Target, the PH domain of Arabidopsis thaliana phospholipase D zeta 2: SKMKEGYVTVKHLRDVPGSDGVRCCLPTHCLGFFGTSWTKVWAVLKPGFLALLEDPFSGKLLDIMVFDTLGLQGTKESSEQPRLAEQVKEHNPLRFGFKVTSGDRTVRLRTTSSRKVKEWVKAVDEAGC

Starting binder, a 119-residue nanobody: ELQLVESGGGLVQAGGSLTVSCAASGDISSLNRMGWSRQAPGKERELVAEIKRDGSTIYADTVKGRFTISRDNAKNTLYLQMNSLKPEDTAMYYCAAEELRGDDYNPHWGQGTQVTVSG

The target site comprises a loop bearing Asp55, Pro56 and Phe57, the strand aromatics Tyr7 and Trp42, and the positively charged helix residues Arg115 and Lys116. Numbering is sequential along each chain and follows no antibody scheme.

All structures and binding changes here are computed, and none is confirmed by measurement. Each step makes one substitution in the incumbent, the best design so far.

## Step 1: Asp103→Arg

Problem: Does Asp103→Arg in CDR3 bring stronger binding than the incumbent's?

Solution: No, predicted binding weakens greatly. Asp103 forms a salt bridge with target Arg115 and a backbone hydrogen bond with target Lys116. Arginine probably repels both, and the variant has no reliable pose.

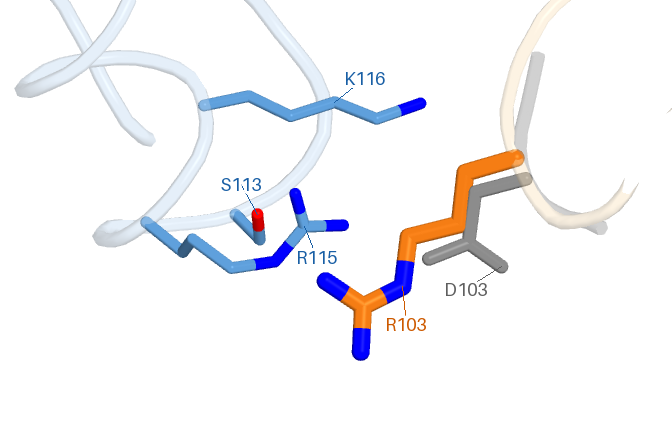
Asp103→Arg is overlaid on the incumbent's pose, with the old side chain gray, the new one orange, and target Ser113, Arg115 and Lys116 blue. In every panel, a dashed line is a polar contact in that particular model; the discussion ignores those that don't recur across predictions.

## Step 2: Glu98→Gly

Problem: Would Glu98→Gly in CDR3 likely compromise the binder's hold?

Solution: Yes, the predicted hold is much looser. Glu98 hydrogen-bonds to target Tyr7 and rests against both that ring and target Phe57. Glycine presumably leaves a gap and a more flexible backbone, and the binder's placement becomes uncertain.

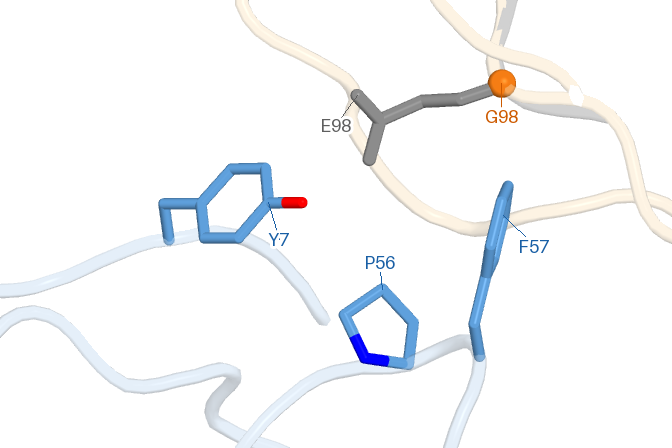
Glu98→Gly is overlaid on the incumbent's pose beside target Tyr7, Pro56 and Phe57.

## Step 3: Lys52→Arg

Problem: Should Lys52→Arg in CDR2 be avoided?

Solution: Yes, computed binding drops sharply, and no dependable complex emerges. Lys52 has no consistent contact with the target and arginine keeps its charge, so the contacts do not explain the loss.

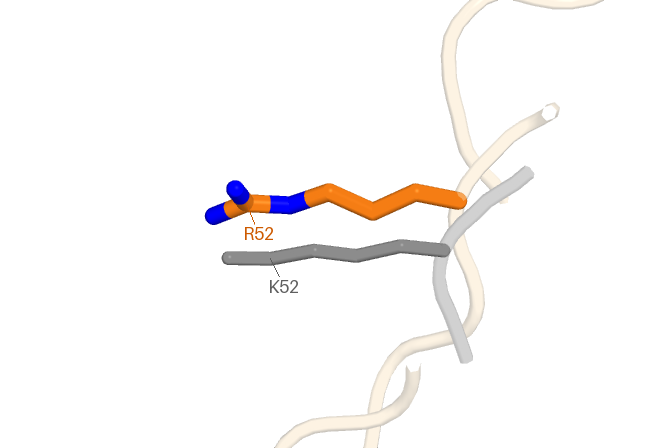
Lys52→Arg appears with no target residue close enough to draw.

## Step 4: Asp104→Gln

Problem: How does Asp104→Gln in CDR3 change binding?

Solution: It severely erodes predicted binding. Asp104 makes a salt bridge with target Lys116. Glutamine is longer and neutral, and losing the charge pair may be why the variant finds no convincing pose.

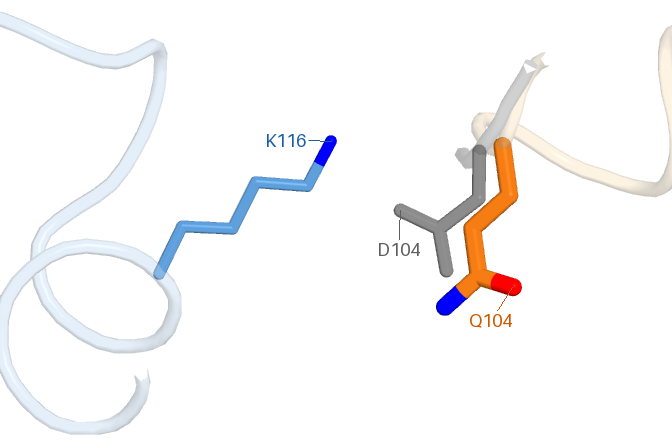
Asp104→Gln is overlaid on the incumbent's pose beside target Lys116.

## Step 5: Met34→Leu

Problem: Does Met34→Leu in CDR1 sacrifice binding strength?

Solution: Yes, much of the predicted strength goes. Met34 only grazes target Phe57, yet leucine leaves the pose in doubt. So faint a contact explains little, though branching may disturb the nanobody's own packing.

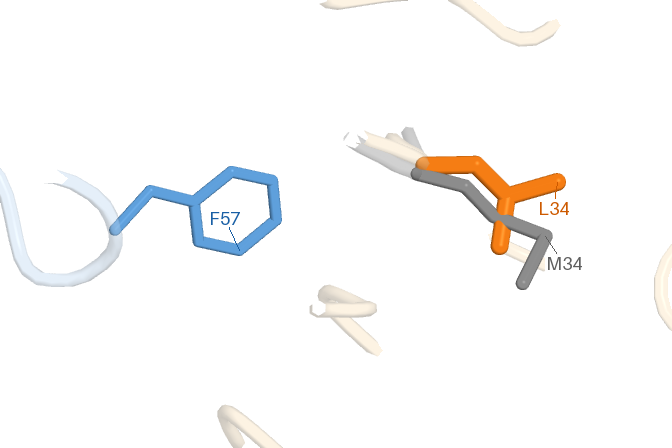
Met34→Leu is overlaid on the incumbent's pose near target Phe57.

## Step 6: Glu98→Phe

Problem: Does Glu98→Phe in CDR3 improve recognition of the target?

Solution: No, modelled recognition is far worse, with no trustworthy pose. Phenylalanine cannot make glutamate's hydrogen bond to target Tyr7, and its rigid ring may be too bulky for the space beside target Tyr7 and Phe57.

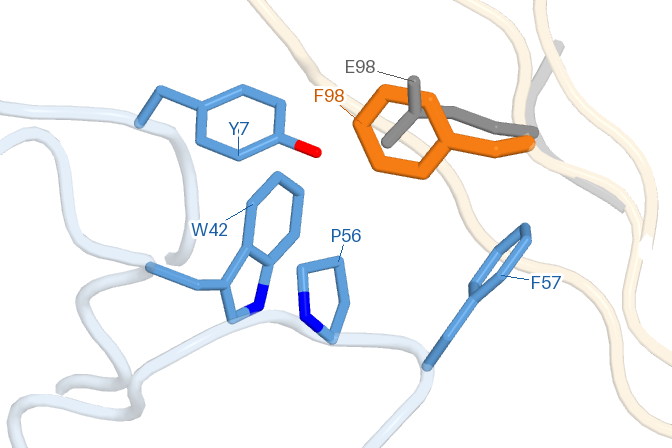
Glu98→Phe is overlaid on the incumbent's pose among target Tyr7, Trp42, Pro56 and Phe57.

## Step 7: Met34→Ile

Problem: Does Met34→Ile in CDR1 make binding stronger than the incumbent's?

Solution: No, predicted binding is far weaker. Methionine's light touch on target Phe57 gives way to an unsettled pose. As with leucine, a branched chain perhaps fits the nanobody's interior less well than flexible methionine.

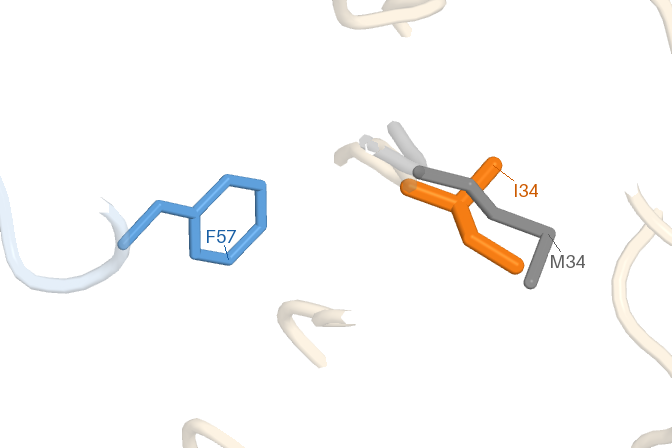
Met34→Ile appears near target Phe57.

## Step 8: Arg33→Ala

Problem: Would Arg33→Ala in CDR1 likely loosen the binder's hold?

Solution: Yes, the hold is expected to weaken. Arg33 hydrogen-bonds to Tyr7, forms a salt bridge with Asp55 and lies against Phe57, all on the target. Alanine lacks the reach and charge for this, which probably explains the uncertain placement.

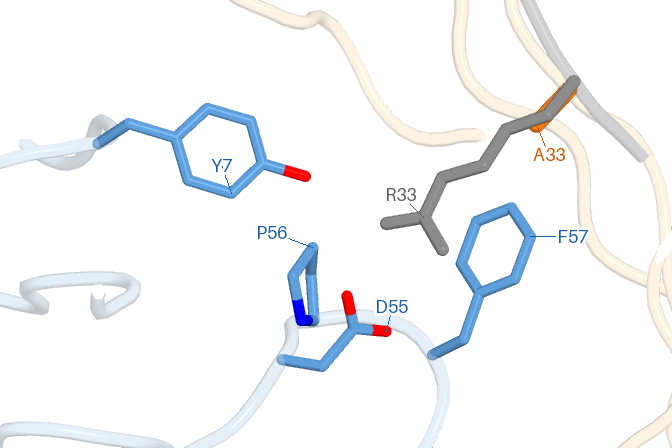
Arg33→Ala is overlaid on the incumbent's pose beside target Tyr7, Asp55, Pro56 and Phe57.

## Step 9: Ile58→Asn

Problem: Should Ile58→Asn in the binder's CDR2 be avoided?

Solution: No, it greatly boosts predicted binding. Neither residue touches the target steadily, so contacts do not account for the gain. A polar side chain may suit this part of the nanobody better. This variant becomes the incumbent, carrying Asn58 forward.

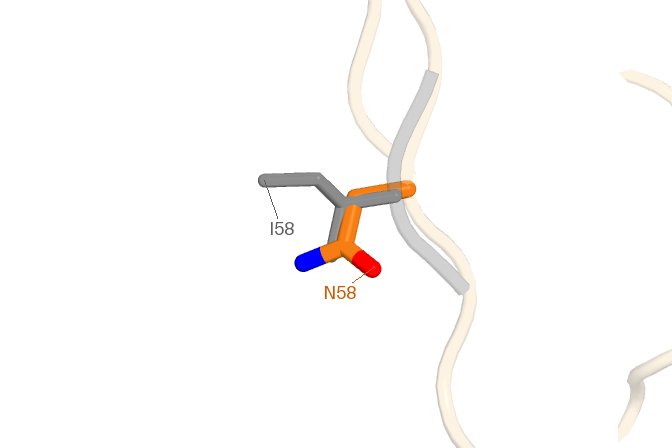
Ile58→Asn appears with no target residue near enough to draw.

## Step 10: Asp103→Val

Problem: What does Asp103→Val in CDR3 do to binding?

Solution: It erodes computed binding heavily. In the incumbent, Asp103 pairs with target Arg115 and meets target Lys116 through both packing and a backbone hydrogen bond. Valine yields no credible pose, probably because it offers this positive patch no countercharge.

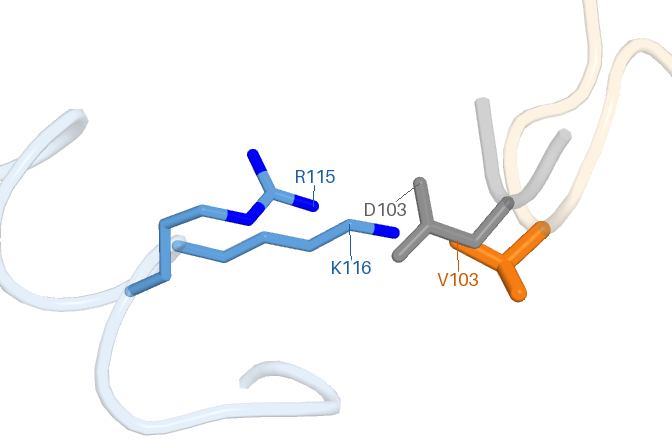
Asp103→Val appears beside target Arg115 and Lys116.

## Step 11: Asp103→Arg

Problem: With Asn58 in the binder, does Asp103→Arg sacrifice binding strength?

Solution: Yes, predicted strength again falls steeply, and the pose is unresolved. Aspartate's attraction to target Arg115 and Lys116 presumably turns to repulsion, whichever residue occupies binder position 58.

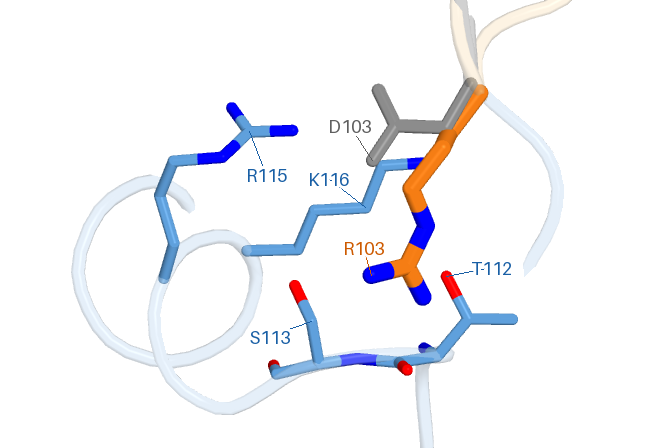
Asp103→Arg is overlaid on the incumbent's pose beside target Thr112, Ser113, Arg115 and Lys116.

## Step 12: Asp104→Asn

Problem: Does Asp104→Asn in CDR3 confer better recognition?

Solution: No, predicted recognition worsens greatly, with no firm placement. Asparagine keeps roughly aspartate's shape but cannot form its salt bridge with target Lys116. Together with the glutamine result, this suggests that the charge itself matters.

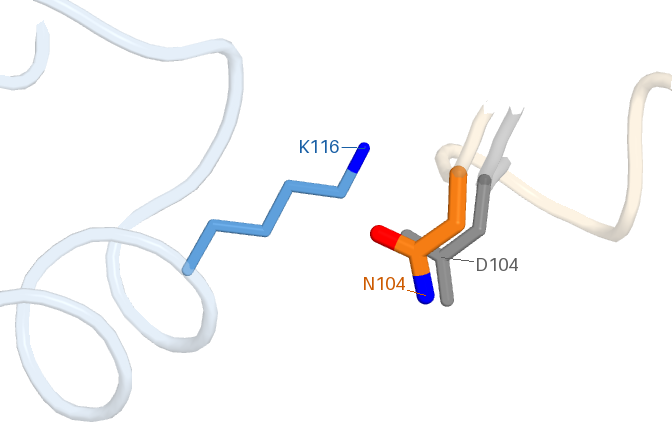
Asp104→Asn is overlaid on the incumbent's pose beside target Lys116.

## Step 13: Ala97→Trp

Problem: Does Ala97→Trp in CDR3 give stronger binding than the incumbent's?

Solution: No, modelled binding is much weaker. Ala97 just brushes target Phe57, and the tryptophan variant cannot be placed with confidence. The large ring may crowd neighbouring binder residues and distort the base of CDR3.

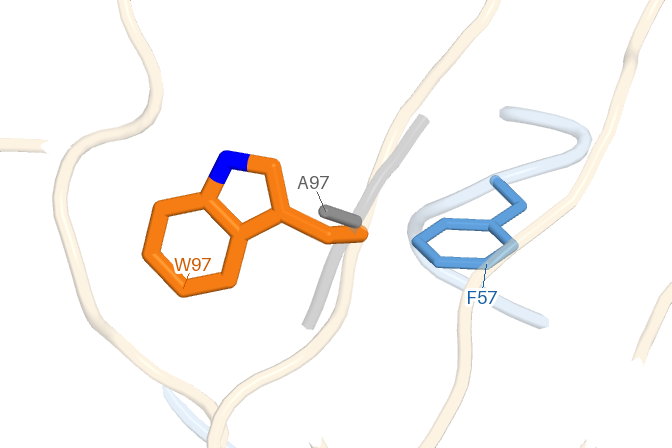
Ala97→Trp is overlaid on the incumbent's pose near target Phe57.

## Step 14: Glu98→Leu

Problem: Would Glu98→Leu in CDR3 likely compromise the hold on the target?

Solution: Unlikely; the hold is predicted to tighten. Leucine gives up the hydrogen bond to target Tyr7 but still nestles against target Tyr7 and Phe57, and now reaches Trp42 and Pro56 too. A medium-sized nonpolar chain seems to fill a hydrophobic space that glycine leaves empty and phenylalanine may overfill, although those variants lack Asn58.

Elsewhere, binder Glu44 gains contact with target Lys60, binder Arg45 makes a backbone-to-backbone hydrogen bond with target Gly59, and binder Asp104 adds a salt bridge to target Arg115. Binder Pro107 loses its contact with target Pro56. The new incumbent carries Asn58 and Leu98.

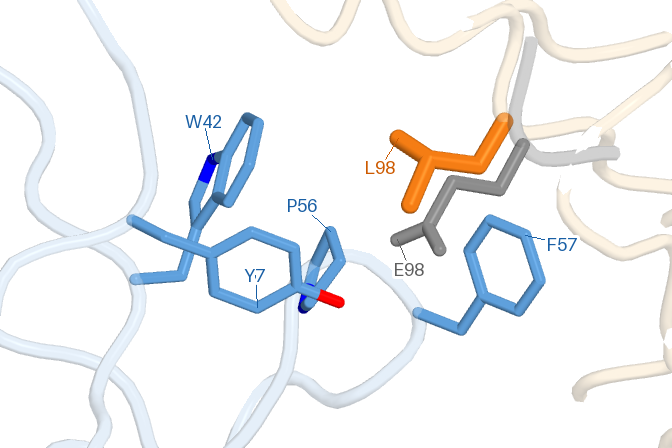
Glu98→Leu appears among target Tyr7, Trp42, Pro56 and Phe57.

## Step 15: Gly35→Ser

Problem: Should Gly35→Ser in CDR1 be avoided?

Solution: Yes, predicted binding drops a long way. Serine presses against target Phe57, which glycine scarcely reaches, but binder Glu44 loses target Lys60 and binder Asp104 loses its bridge to target Arg115. The added bulk may nudge the binder out of position.

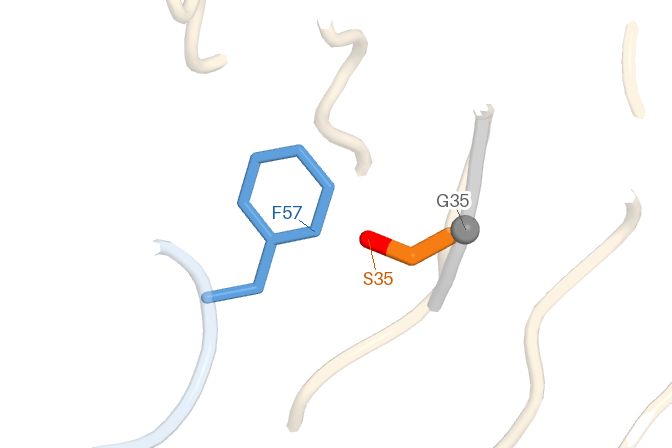
Gly35→Ser appears beside target Phe57.

## Step 16: Arg33→Val

Problem: How does Arg33→Val in CDR1 alter binding?

Solution: It sharply erodes predicted binding and leaves no clear pose. Arginine engages target Tyr7, Asp55 and Phe57 together. Like alanine, valine is short and nonpolar, so the missing hydrogen bond and salt bridge are a likely cause.

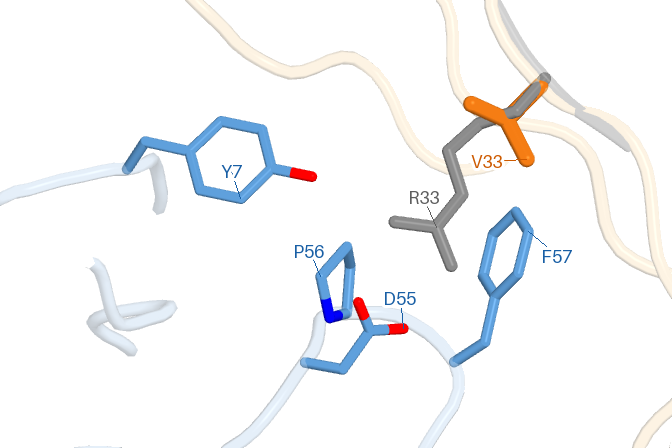
Arg33→Val is overlaid on the incumbent's pose beside target Tyr7, Asp55, Pro56 and Phe57.

## What the target wants

The best design overall carries Ile58→Asn and Glu98→Leu, and its predicted binding is far better than the start's.

Final binder: ELQLVESGGGLVQAGGSLTVSCAASGDISSLNRMGWSRQAPGKERELVAEIKRDGSTNYADTVKGRFTISRDNAKNTLYLQMNSLKPEDTAMYYCAALELRGDDYNPHWGQGTQVTVSG

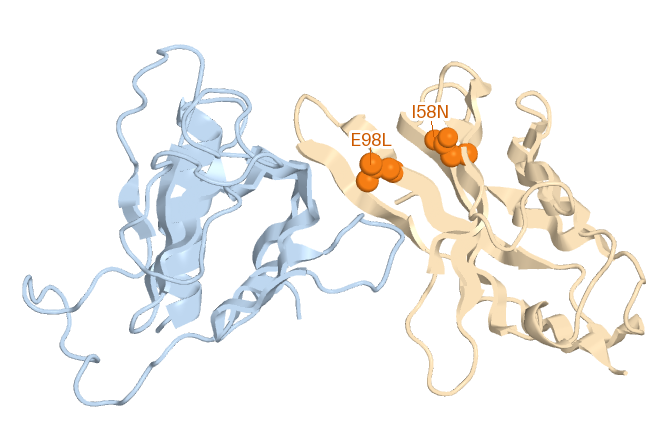
The whole final complex shows the target in pale blue and the binder in pale orange, with the Asn58 and Leu98 side chains as orange spheres.

The predictions favor a close-fitting hydrophobic surface over the target's aromatic rings. Binder Leu47, Ala96, Leu98 and Trp109 surround target Phe57, while binder Tyr105 and Pro107 cover target Trp42. Of these, only position 98 is varied, and there medium-sized, nonpolar leucine does best.

They also favor complementary charges around that surface: arginine at binder position 33 for target Asp55 and Tyr7, and aspartates at 103 and 104 for target Arg115 and Lys116. Among binder positions with little or no target contact, they prefer Met34, Lys52 and Asn58, for reasons the contacts leave open.

Within the binder, the predictions argue against neutralizing either aspartate, reversing the charge at 103, shortening Arg33, placing glycine or phenylalanine at 98, and enlarging Gly35 or Ala97.